Substitutions in a minibinder against a DUF2513 domain-containing protein

The binder covers a surface of the target where beta strands lie beside helices. The strands present an exposed phenylalanine and glycine-rich backbone, while the helices present acidic side chains mixed with a methionine and a leucine. The target is a DUF2513 domain-containing protein from Hyphomicrobiales, and the binder is a helical minibinder of 86 residues.

Target sequence: MSTMDYHYQTMGRILSYLVEAGLSRVDFGGGDAMDIMTHRIGDEDDVLKTFADVLHWLNDEGLIRVRSIQEFDGGYAFNGVQLTSKGIAIIQAKPKDPELGESIEKKLAEPGDTDAAIYTKIGAFVGGAIAAGIQTLAG

Starting binder sequence: MEEIDEEKYENFAELLIKMAKIANEISPEEVIEIARKLAKSEQYEKFFFYGQAAIKLYEYSKNSEKGKKRVKSVLKFIIKKAKEIE

Folding the sequences together gives this model.
């Protein structure tokens, strides 16, 4: 699995929690990273870093907002994480991939376990949606 | 004597005592006073989450020396921030 694919999978897993929360704010700590990242690459520090890197990216791209971020020696707390209007628009958009159904939001709301490959496809869709949005406006 | 939410104080004291035992560097008496101070703070929920997150990660690391160091780092941070509240 490529590094980008692993980051995409991580993004899909994080979005699953945020979709479940709707507009409610969610707190993520290092222990939550371990709970969420059930398919892990590398050691504990690698998992913690990947989870934080993806959260930071989502924040920098404006898909989430975060009330406060505190980093410790070997850990962190992301408090008050919430989807933005941009994030909501992307998870509600109709994806081209038929495996993702009518929207990321609906796909993640389906009962039962979500396959790791589906999380990866969700992350890839999000990345593509951001790029396409910029491309579309520019023409 | 200041008004303190007793439930917040008791929960925070229990958490910080647990952290102090893991860190093995900070007296129970000091931790009790920190819990008392933070229980009345607007920042209570945030600091409580910091402690919980550190404990959760420590338990995930199977009580490793690295996990103890993380708990110690977070506890020292909480104590430092509590002393800044005036």
């Amino acid at each position: 699995m490529s590094t980008m694919d692993y980051h995409y999978q991580t993004m899909g897993r994080i979005l699953s929690y945020l979709v479940e929360a709707g507009l409610s704010r969610v707190d993520f700590g290092g222990g939550d990273a371990m709970d969420i990242m059930t398919h892990r690459i590398g050691d504990e520090d690698d998992v913690l870093k990947t989870f934080a890197d993806v959260l930071h990216w989502l924040n920098d791209e404006g898909l989430i907002r975060v009330r406060s971020i505190q980093e410790f020696d070997g850990g962190y707390a992301f408090n008050g994480v919430q989807l933005t209007s941009k994030g909501i628009a992307i998870i509600q958009a109709k994806p081209k991939d038929p495996e993702l159904g009518e929207s990321i939001e609906k796909k993640l709301a389906e009962p039962g376990d979500t396959d790791a490959a589906i999380y990866t496809k969700i992350g890839a869709f999000v990345g593509g949606a951001i790029a396409a949005g910029i491309q579309t406006l520019a023409g | 004597m200041e008004e303190i939410d007793e439930e917040k104080y008791e929960n925070f004291a229990e958490l910080l005592i647990k952290m102090a035992k893991i860190a093995n560097e900070i007296s129970p008496e000091e931790v009790i006073e920190i819990a008392r101070k933070l229980a009345k703070s607007e920042q209570y929920e945030k600091f409580f989450f910091y402690g919980q997150a550190a404990i959760k990660l420590y338990e995930y690391s199977k009580n490793s020396e690295k996990g103890k160091k993380r708990v110690k780092s977070v506890l020292k941070f909480i104590i430092k921030k509590a002393k800044e509240i005036e």

The starting design meets this surface with helices 3 and 4. Each candidate is made from the best design so far, called the incumbent, and is compared with it. Substitutions are always in the binder. All structures and binding outcomes here are computed, not measured in a laboratory.

1. The first candidate combines F49M, A53V and L57I in helix 3. F49 rests on target D27, F28, G29 and A77, A53 grazes target G29 and G31, and L57 lies against target G30 and L48. Predicted affinity after these substitutions is greatly reduced. No reliable bound arrangement emerges. Loss of the ring or crowding by the beta-branched side chains could be responsible, but their effects cannot be separated.

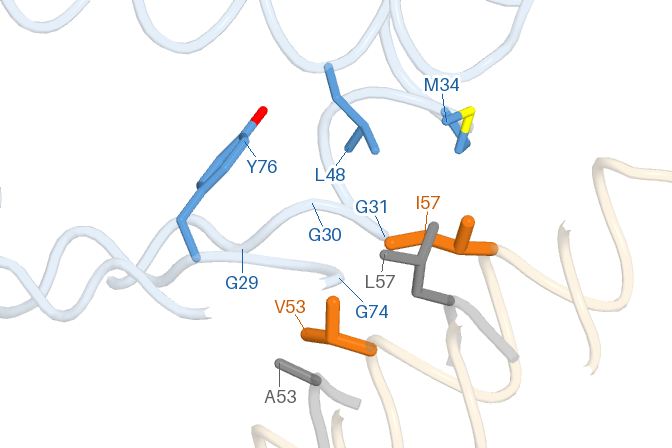
L57I and A53V, with old side chains in gray and new ones in orange, beside target residues including G29, G30, G31 and L48 in blue. These views use one predicted model apiece and draw its polar contacts as dashes; only those that persist from model to model count as bonds in the text.

2. K56E reverses the charge of a helix 3 lysine that touches target G31 and forms salt bridges with D32 and D35. The prediction flags a possible large loss of affinity. The binder can no longer be placed with confidence, probably because a carboxylate facing these aspartates turns attraction into repulsion.

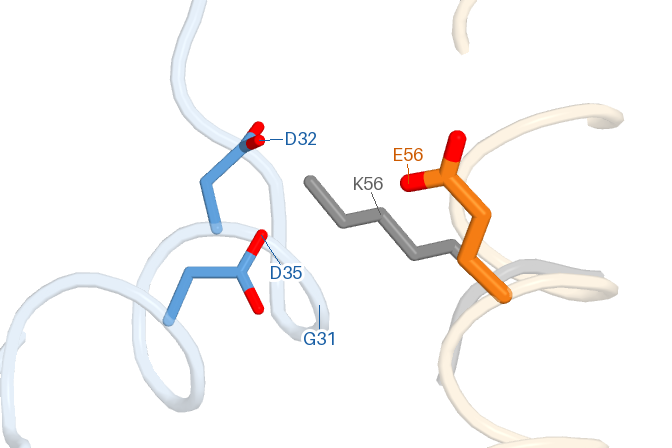
K56E laid onto the earlier design's pose, near target G31, D32 and D35.

3. Y50D, K56M and R70L are made together. Y50 covers target Q70, F72 and A77, and K56 pairs with target D32 and D35. R70, in helix 4, pairs with target E44 and D45 and hydrogen bonds to the G74 backbone. Built from the incumbent, this candidate is predicted to be much the weaker binder. It has no dependable placement, plausibly because aromatic packing and charge pairing are removed at once.

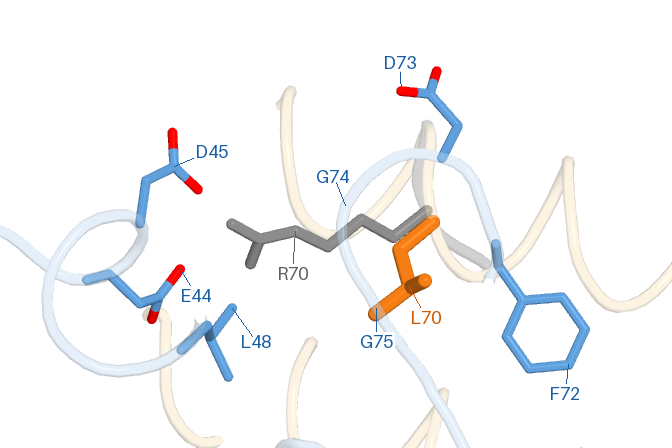
R70L laid onto the earlier design's pose, near target E44, D45 and G74.

4. R70F exchanges the same arginine, with its salt bridges to target E44 and D45, for an aromatic ring. Taken alone, it may well bind far more tightly than the incumbent, by the prediction, and it is carried forward. F70 lies across target F72, G74, G75 and Y76, and its backbone hydrogen bonds to that of D73. Binder K46 also reaches target N79. Glycines leave the main chain exposed, and a flat ring probably covers it better than a flexible, charged side chain does.

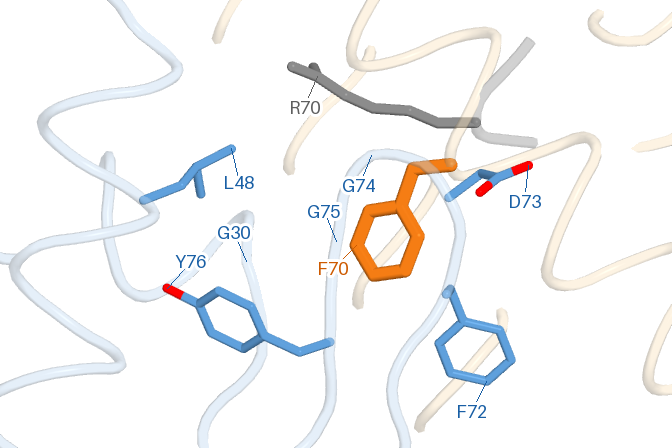
R70F beside target F72, D73, G74, G75 and Y76.

5. A53N and S61K enlarge small helix 3 residues, the first only brushing target G29 and G31 and the second target E44. Predicted affinity is improved, and both enter the incumbent. N53 sits on target G29 and hydrogen bonds to D32 and the backbone of G30 and G31, while K61 forms a salt bridge with target D45. An amide suits exposed peptide groups and a lysine suits an acidic helix, so either could contribute.

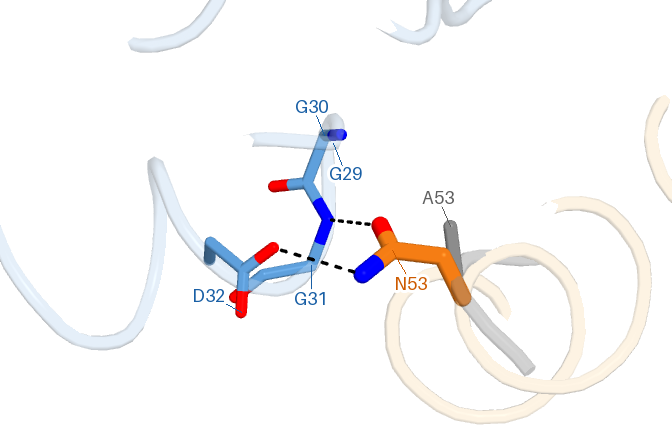
A53N beside target G29, G30, G31 and D32.

6. The next candidate carries K46D, Y60L and K66L. In helix 3, K46 touches target N79, and Y60 lies on target M34 and D35, hydrogen bonding to the latter. In helix 4, K66 pairs with target D45. The prediction flags a possible affinity gain, and all three are kept. D46 forms a salt bridge with target R67, L60 still covers M34 and D35, and L66 settles against E44, L48 and G74. Binder K61 gives up target D45 and meets M34. The new charge pair and nonpolar packing may outweigh the lost polar contacts.

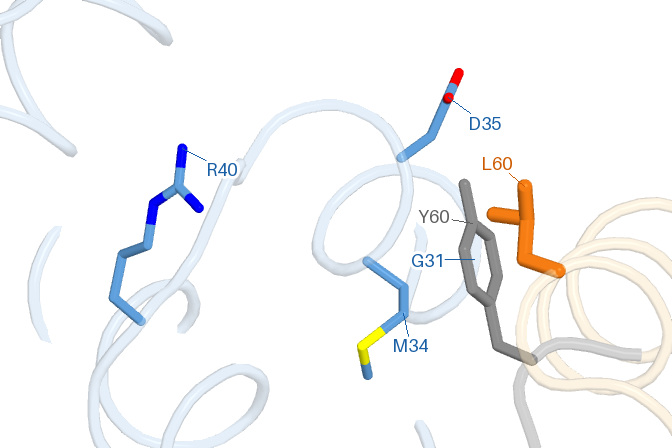
Y60L beside target G31, M34, D35 and R40.

7. L66K restores lysine in place of the leucine that touches target E44, L48 and G74. Made from the new incumbent, it is expected to be a far weaker binder. The salt bridge to target D45 returns, but binder K56 and L60 lose packing against target D35, and binder K61 leaves M34. This single reversion suggests that nonpolar packing at position 66 is worth more than the charge pair.

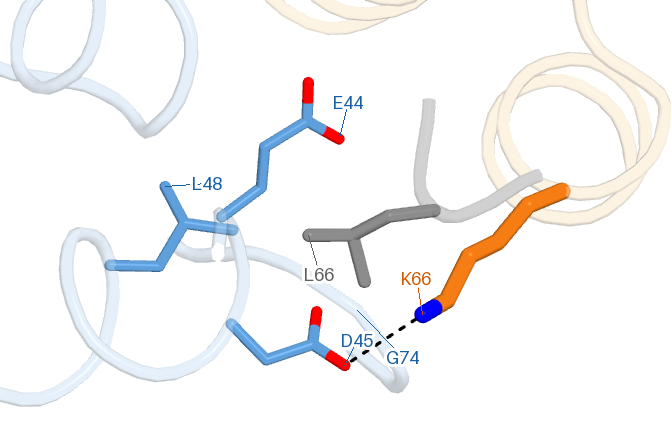
L66K beside target E44, D45, L48 and G74.

8. K61S reverts a lysine that now lies along target M34 and E44 and hydrogen bonds to H39. On its own, it is predicted to bind about as tightly as the incumbent, which keeps K61. The serine still touches target E44. The lysine's extra contacts seem dispensable, hinting that binder N53 mattered more in candidate 5, although the surroundings have since changed.

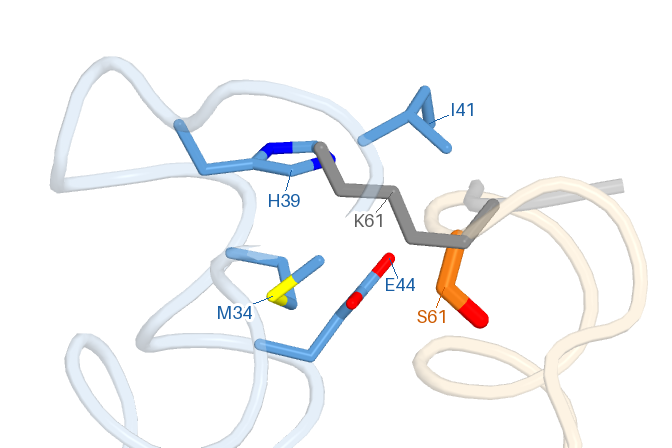
K61S beside target M34, H39, I41 and E44.

9. L66E puts an acid where leucine meets target E44, L48 and G74. Computed affinity is sharply reduced. E66 sits close to the like charge of target D45, and binder L57 and K61 lose touch with target M34. Repulsion may contribute, but since lysine also fares poorly here, the shared cause is more likely the loss of leucine's packing.

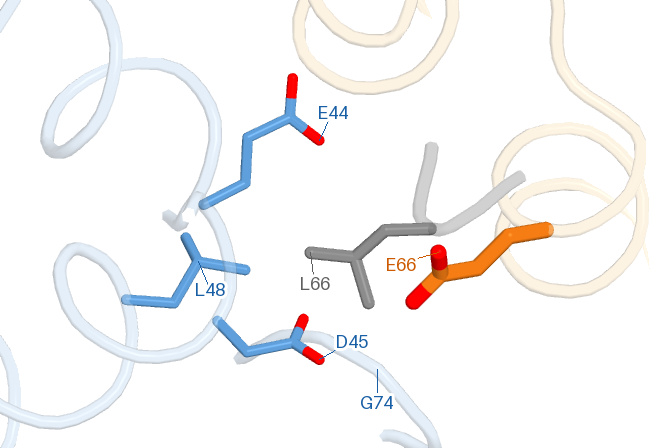
L66E beside target E44, D45, L48 and G74.

10. L66A and F70L shrink two helix 4 side chains. L66 contacts target E44, L48 and G74, while F70 spans target G30, F72 and G74 to Y76. A possible loss of affinity is flagged in the prediction. A66 makes no lasting contact, and L70 reaches only target G74 and G75. Both remain nonpolar, which suggests that size and shape matter as well as hydrophobicity.

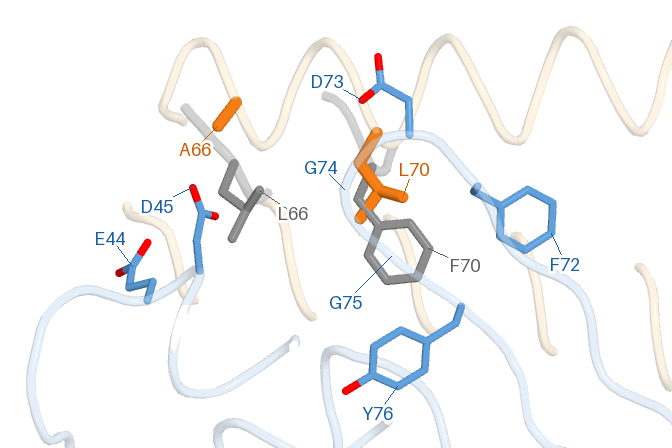
F70L and L66A near target E44, D45 and F72 through Y76.

11. L57F enlarges a helix 3 leucine that now touches target M34. Built from the incumbent, the candidate is modelled as neither clearly stronger nor weaker, and L57 stays. The ring keeps target M34 and adds E44 and L48. The contacts do not explain why this wider reach brings no gain.

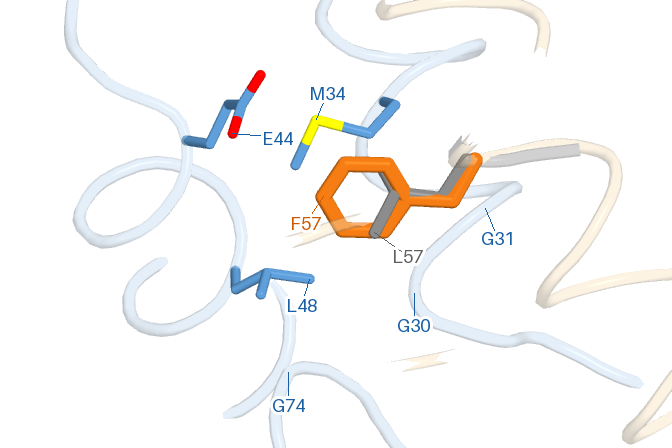
L57F near target M34, E44 and L48.

12. I26V accompanies L66K. I26 lies in a loop with no persistent target contact, and L66 rests on target E44, L48 and G74. By the prediction, the pair may well bind far less tightly than the incumbent. V26 stays off the interface, while K66 pairs with target D45 and the packing losses of candidate 7 recur. The lysine is probably enough to account for the result.

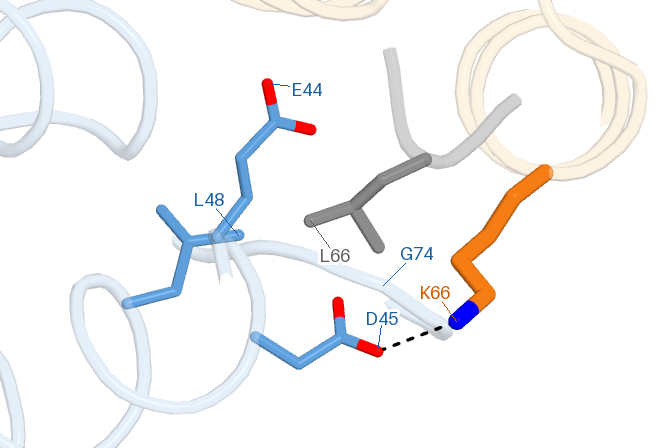
L66K with target E44, D45, L48 and G74.

13. F49D, Y50E and F77W alter the aromatic residues over the target's strands. F49 covers target D27 to G29 and A77, Y50 covers Q70, F72 and A77, and F77, in helix 4, shares Q70 and F72. Predicted affinity is greatly reduced, and no trustworthy complex results. The acids probably strip away packing and bring negative charge near target D27. The tryptophan's own effect is unknown.

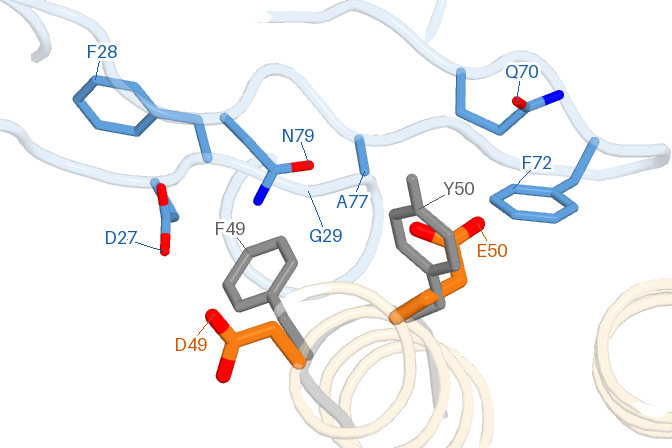
Y50E and F49D laid onto the earlier design's pose, near target D27, F28, G29, Q70, F72 and A77.

14. S73R replaces a helix 4 serine that fits against target F72 and D73 and hydrogen bonds to the D73 backbone. The computed flag is a possible large affinity loss. The binder's position becomes uncertain. Although arginine could in principle pair with the target aspartate, the helix probably approaches too closely here to leave it room.

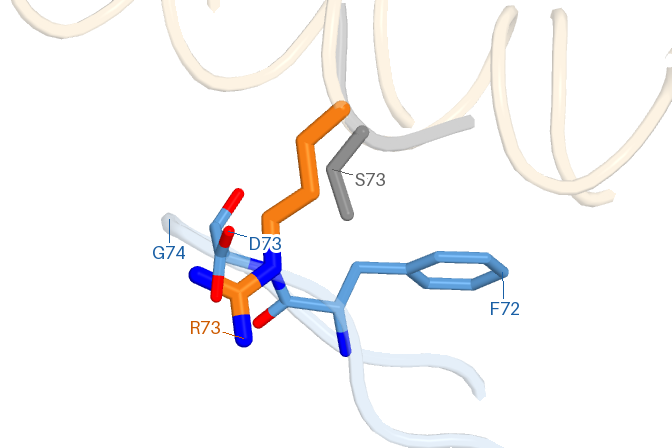
S73R laid onto the earlier design's pose, near target F72, D73 and G74.

15. M1G, G67S and K69R come together. M1, at the chain's start, and G67, in helix 4, have no regular target contact, whereas K69 touches target D73. This candidate is predicted to be about as strong a binder as the incumbent and is not adopted. G1 and S67 remain off the interface, and R69 adds a salt bridge to target D73. Competition from water may leave that pair with little net value.

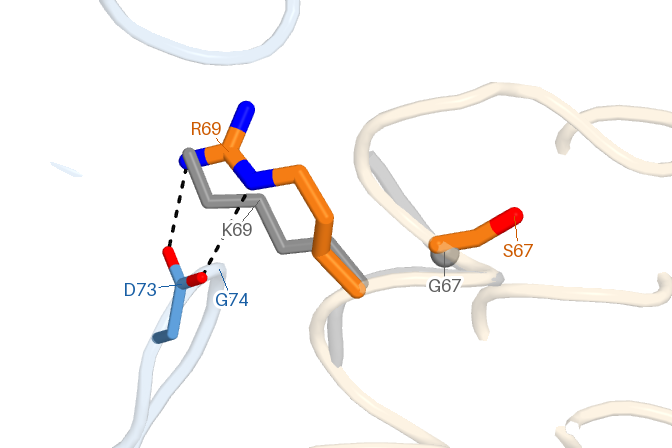
K69R and G67S near target D73 and G74.

16. N53E and L60I modify helix 3. N53 hydrogen bonds to the side chain of target D32 and to the backbone of G30, G31 and D32, while L60 covers target M34 and D35. By the prediction, this candidate may well bind as tightly as the incumbent, and neither substitution is kept. E53 retains hydrogen bonds to the target backbone at G31 and D32, despite sitting close to the like charge of D32. I60 keeps the leucine's contacts, while binder K56 loses target D35. Preserved backbone bonding may explain the tolerance.

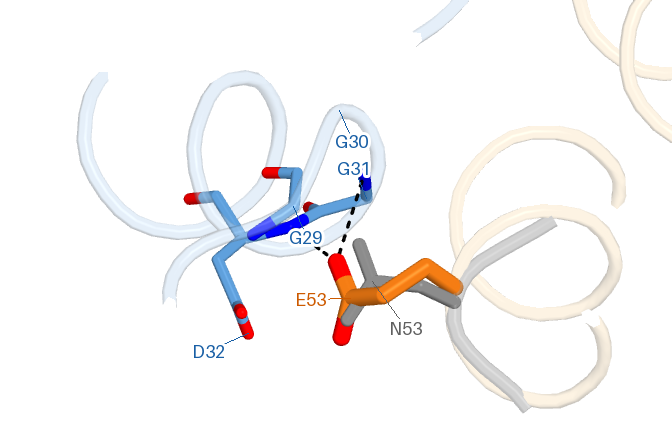
N53E beside target G29, G30, G31 and D32.

17. D46Y, K69N and F70N change the partner of target R67, the lysine on target D73 and the ring over target G74 and G75. Modelled affinity is greatly reduced. Y46 touches target N79 instead, and N69 scarcely reaches D73. N70 hydrogen bonds to the target D73 backbone but lies against G74 alone. Loss of the ring is a likely cause, given candidate 4, though the missing salt bridge may add to it.

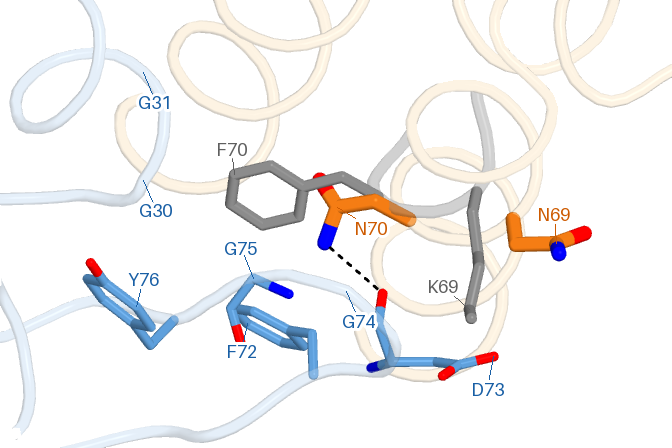
F70N and K69N near target G30 and F72 through Y76.

18. L66F and V74F introduce rings into helix 4, where L66 meets target E44, L48 and G74 and V74 meets target F72. The prediction flags a possible large drop in affinity. F66 contacts target M34, E44 and L48, but F74 only skims F72. Binder Y50, K69 and F70 lose target F72, D73 and G30, respectively. Extra bulk at one or both positions may displace these neighbours.

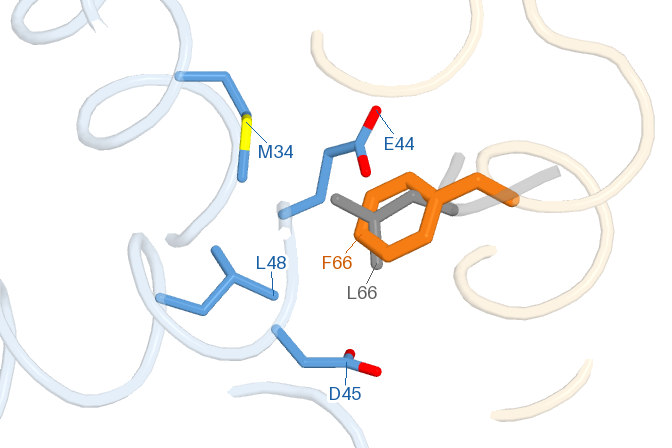
L66F, with the old binder laid onto the new pose, near target M34, E44, D45 and L48.

19. F49V shortens the helix 3 side chain that spans target D27, F28, G29 and A77. Taken alone, it is expected to bind less tightly than the incumbent. V49 reaches only target D27, and a new hydrogen bond from binder D46 to target N79 does not appear to compensate. Valine is probably too small to cover the strands.

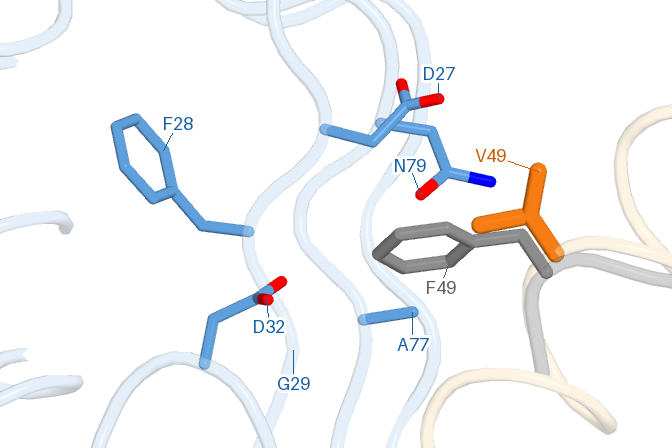
F49V near target D27, F28, G29, A77 and N79.

The best design overall is candidate 6, which carries K46D, A53N, Y60L, S61K, K66L and R70F. It is predicted to bind far better than the starting design, and its interface is modelled with confidence.

Final binder sequence: MEEIDEEKYENFAELLIKMAKIANEISPEEVIEIARKLAKSEQYEDFFFYGQNAIKLYELKKNSELGKKFVKSVLKFIIKKAKEIE

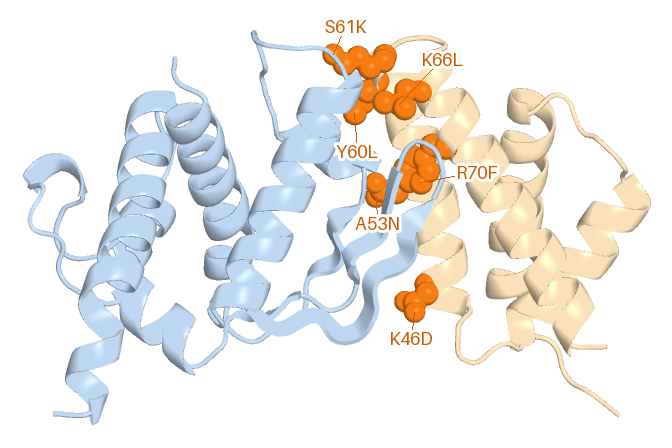
The whole final complex, with the target in pale blue, the binder in pale orange and side chains that differ from the start as orange spheres.

Against this target, the predictions favor well-fitted nonpolar side chains, despite the many acidic residues. The clearest preferences are phenylalanine at binder position 70 over target G74 and G75, leucine at 66 against target L48, and phenylalanine at 49 across the strands. Binder Y50, V74 and F77 surround target F72, although none is tested alone.

Among polar residues, the predictions favor lysine at 56 facing target D32 and D35, a small residue such as serine at 73, and probably a side chain at 53 that can hydrogen bond to the target backbone. Binder D46 pairs with target R67, but its separate value is untested, and positions 57, 60, 61 and 69 allow some variation. The changes to avoid, on these predictions, are either charge at 66, an acid at 56, arginine at 73, smaller replacements for the rings at 49 and 70, and rings at 66 and 74 together.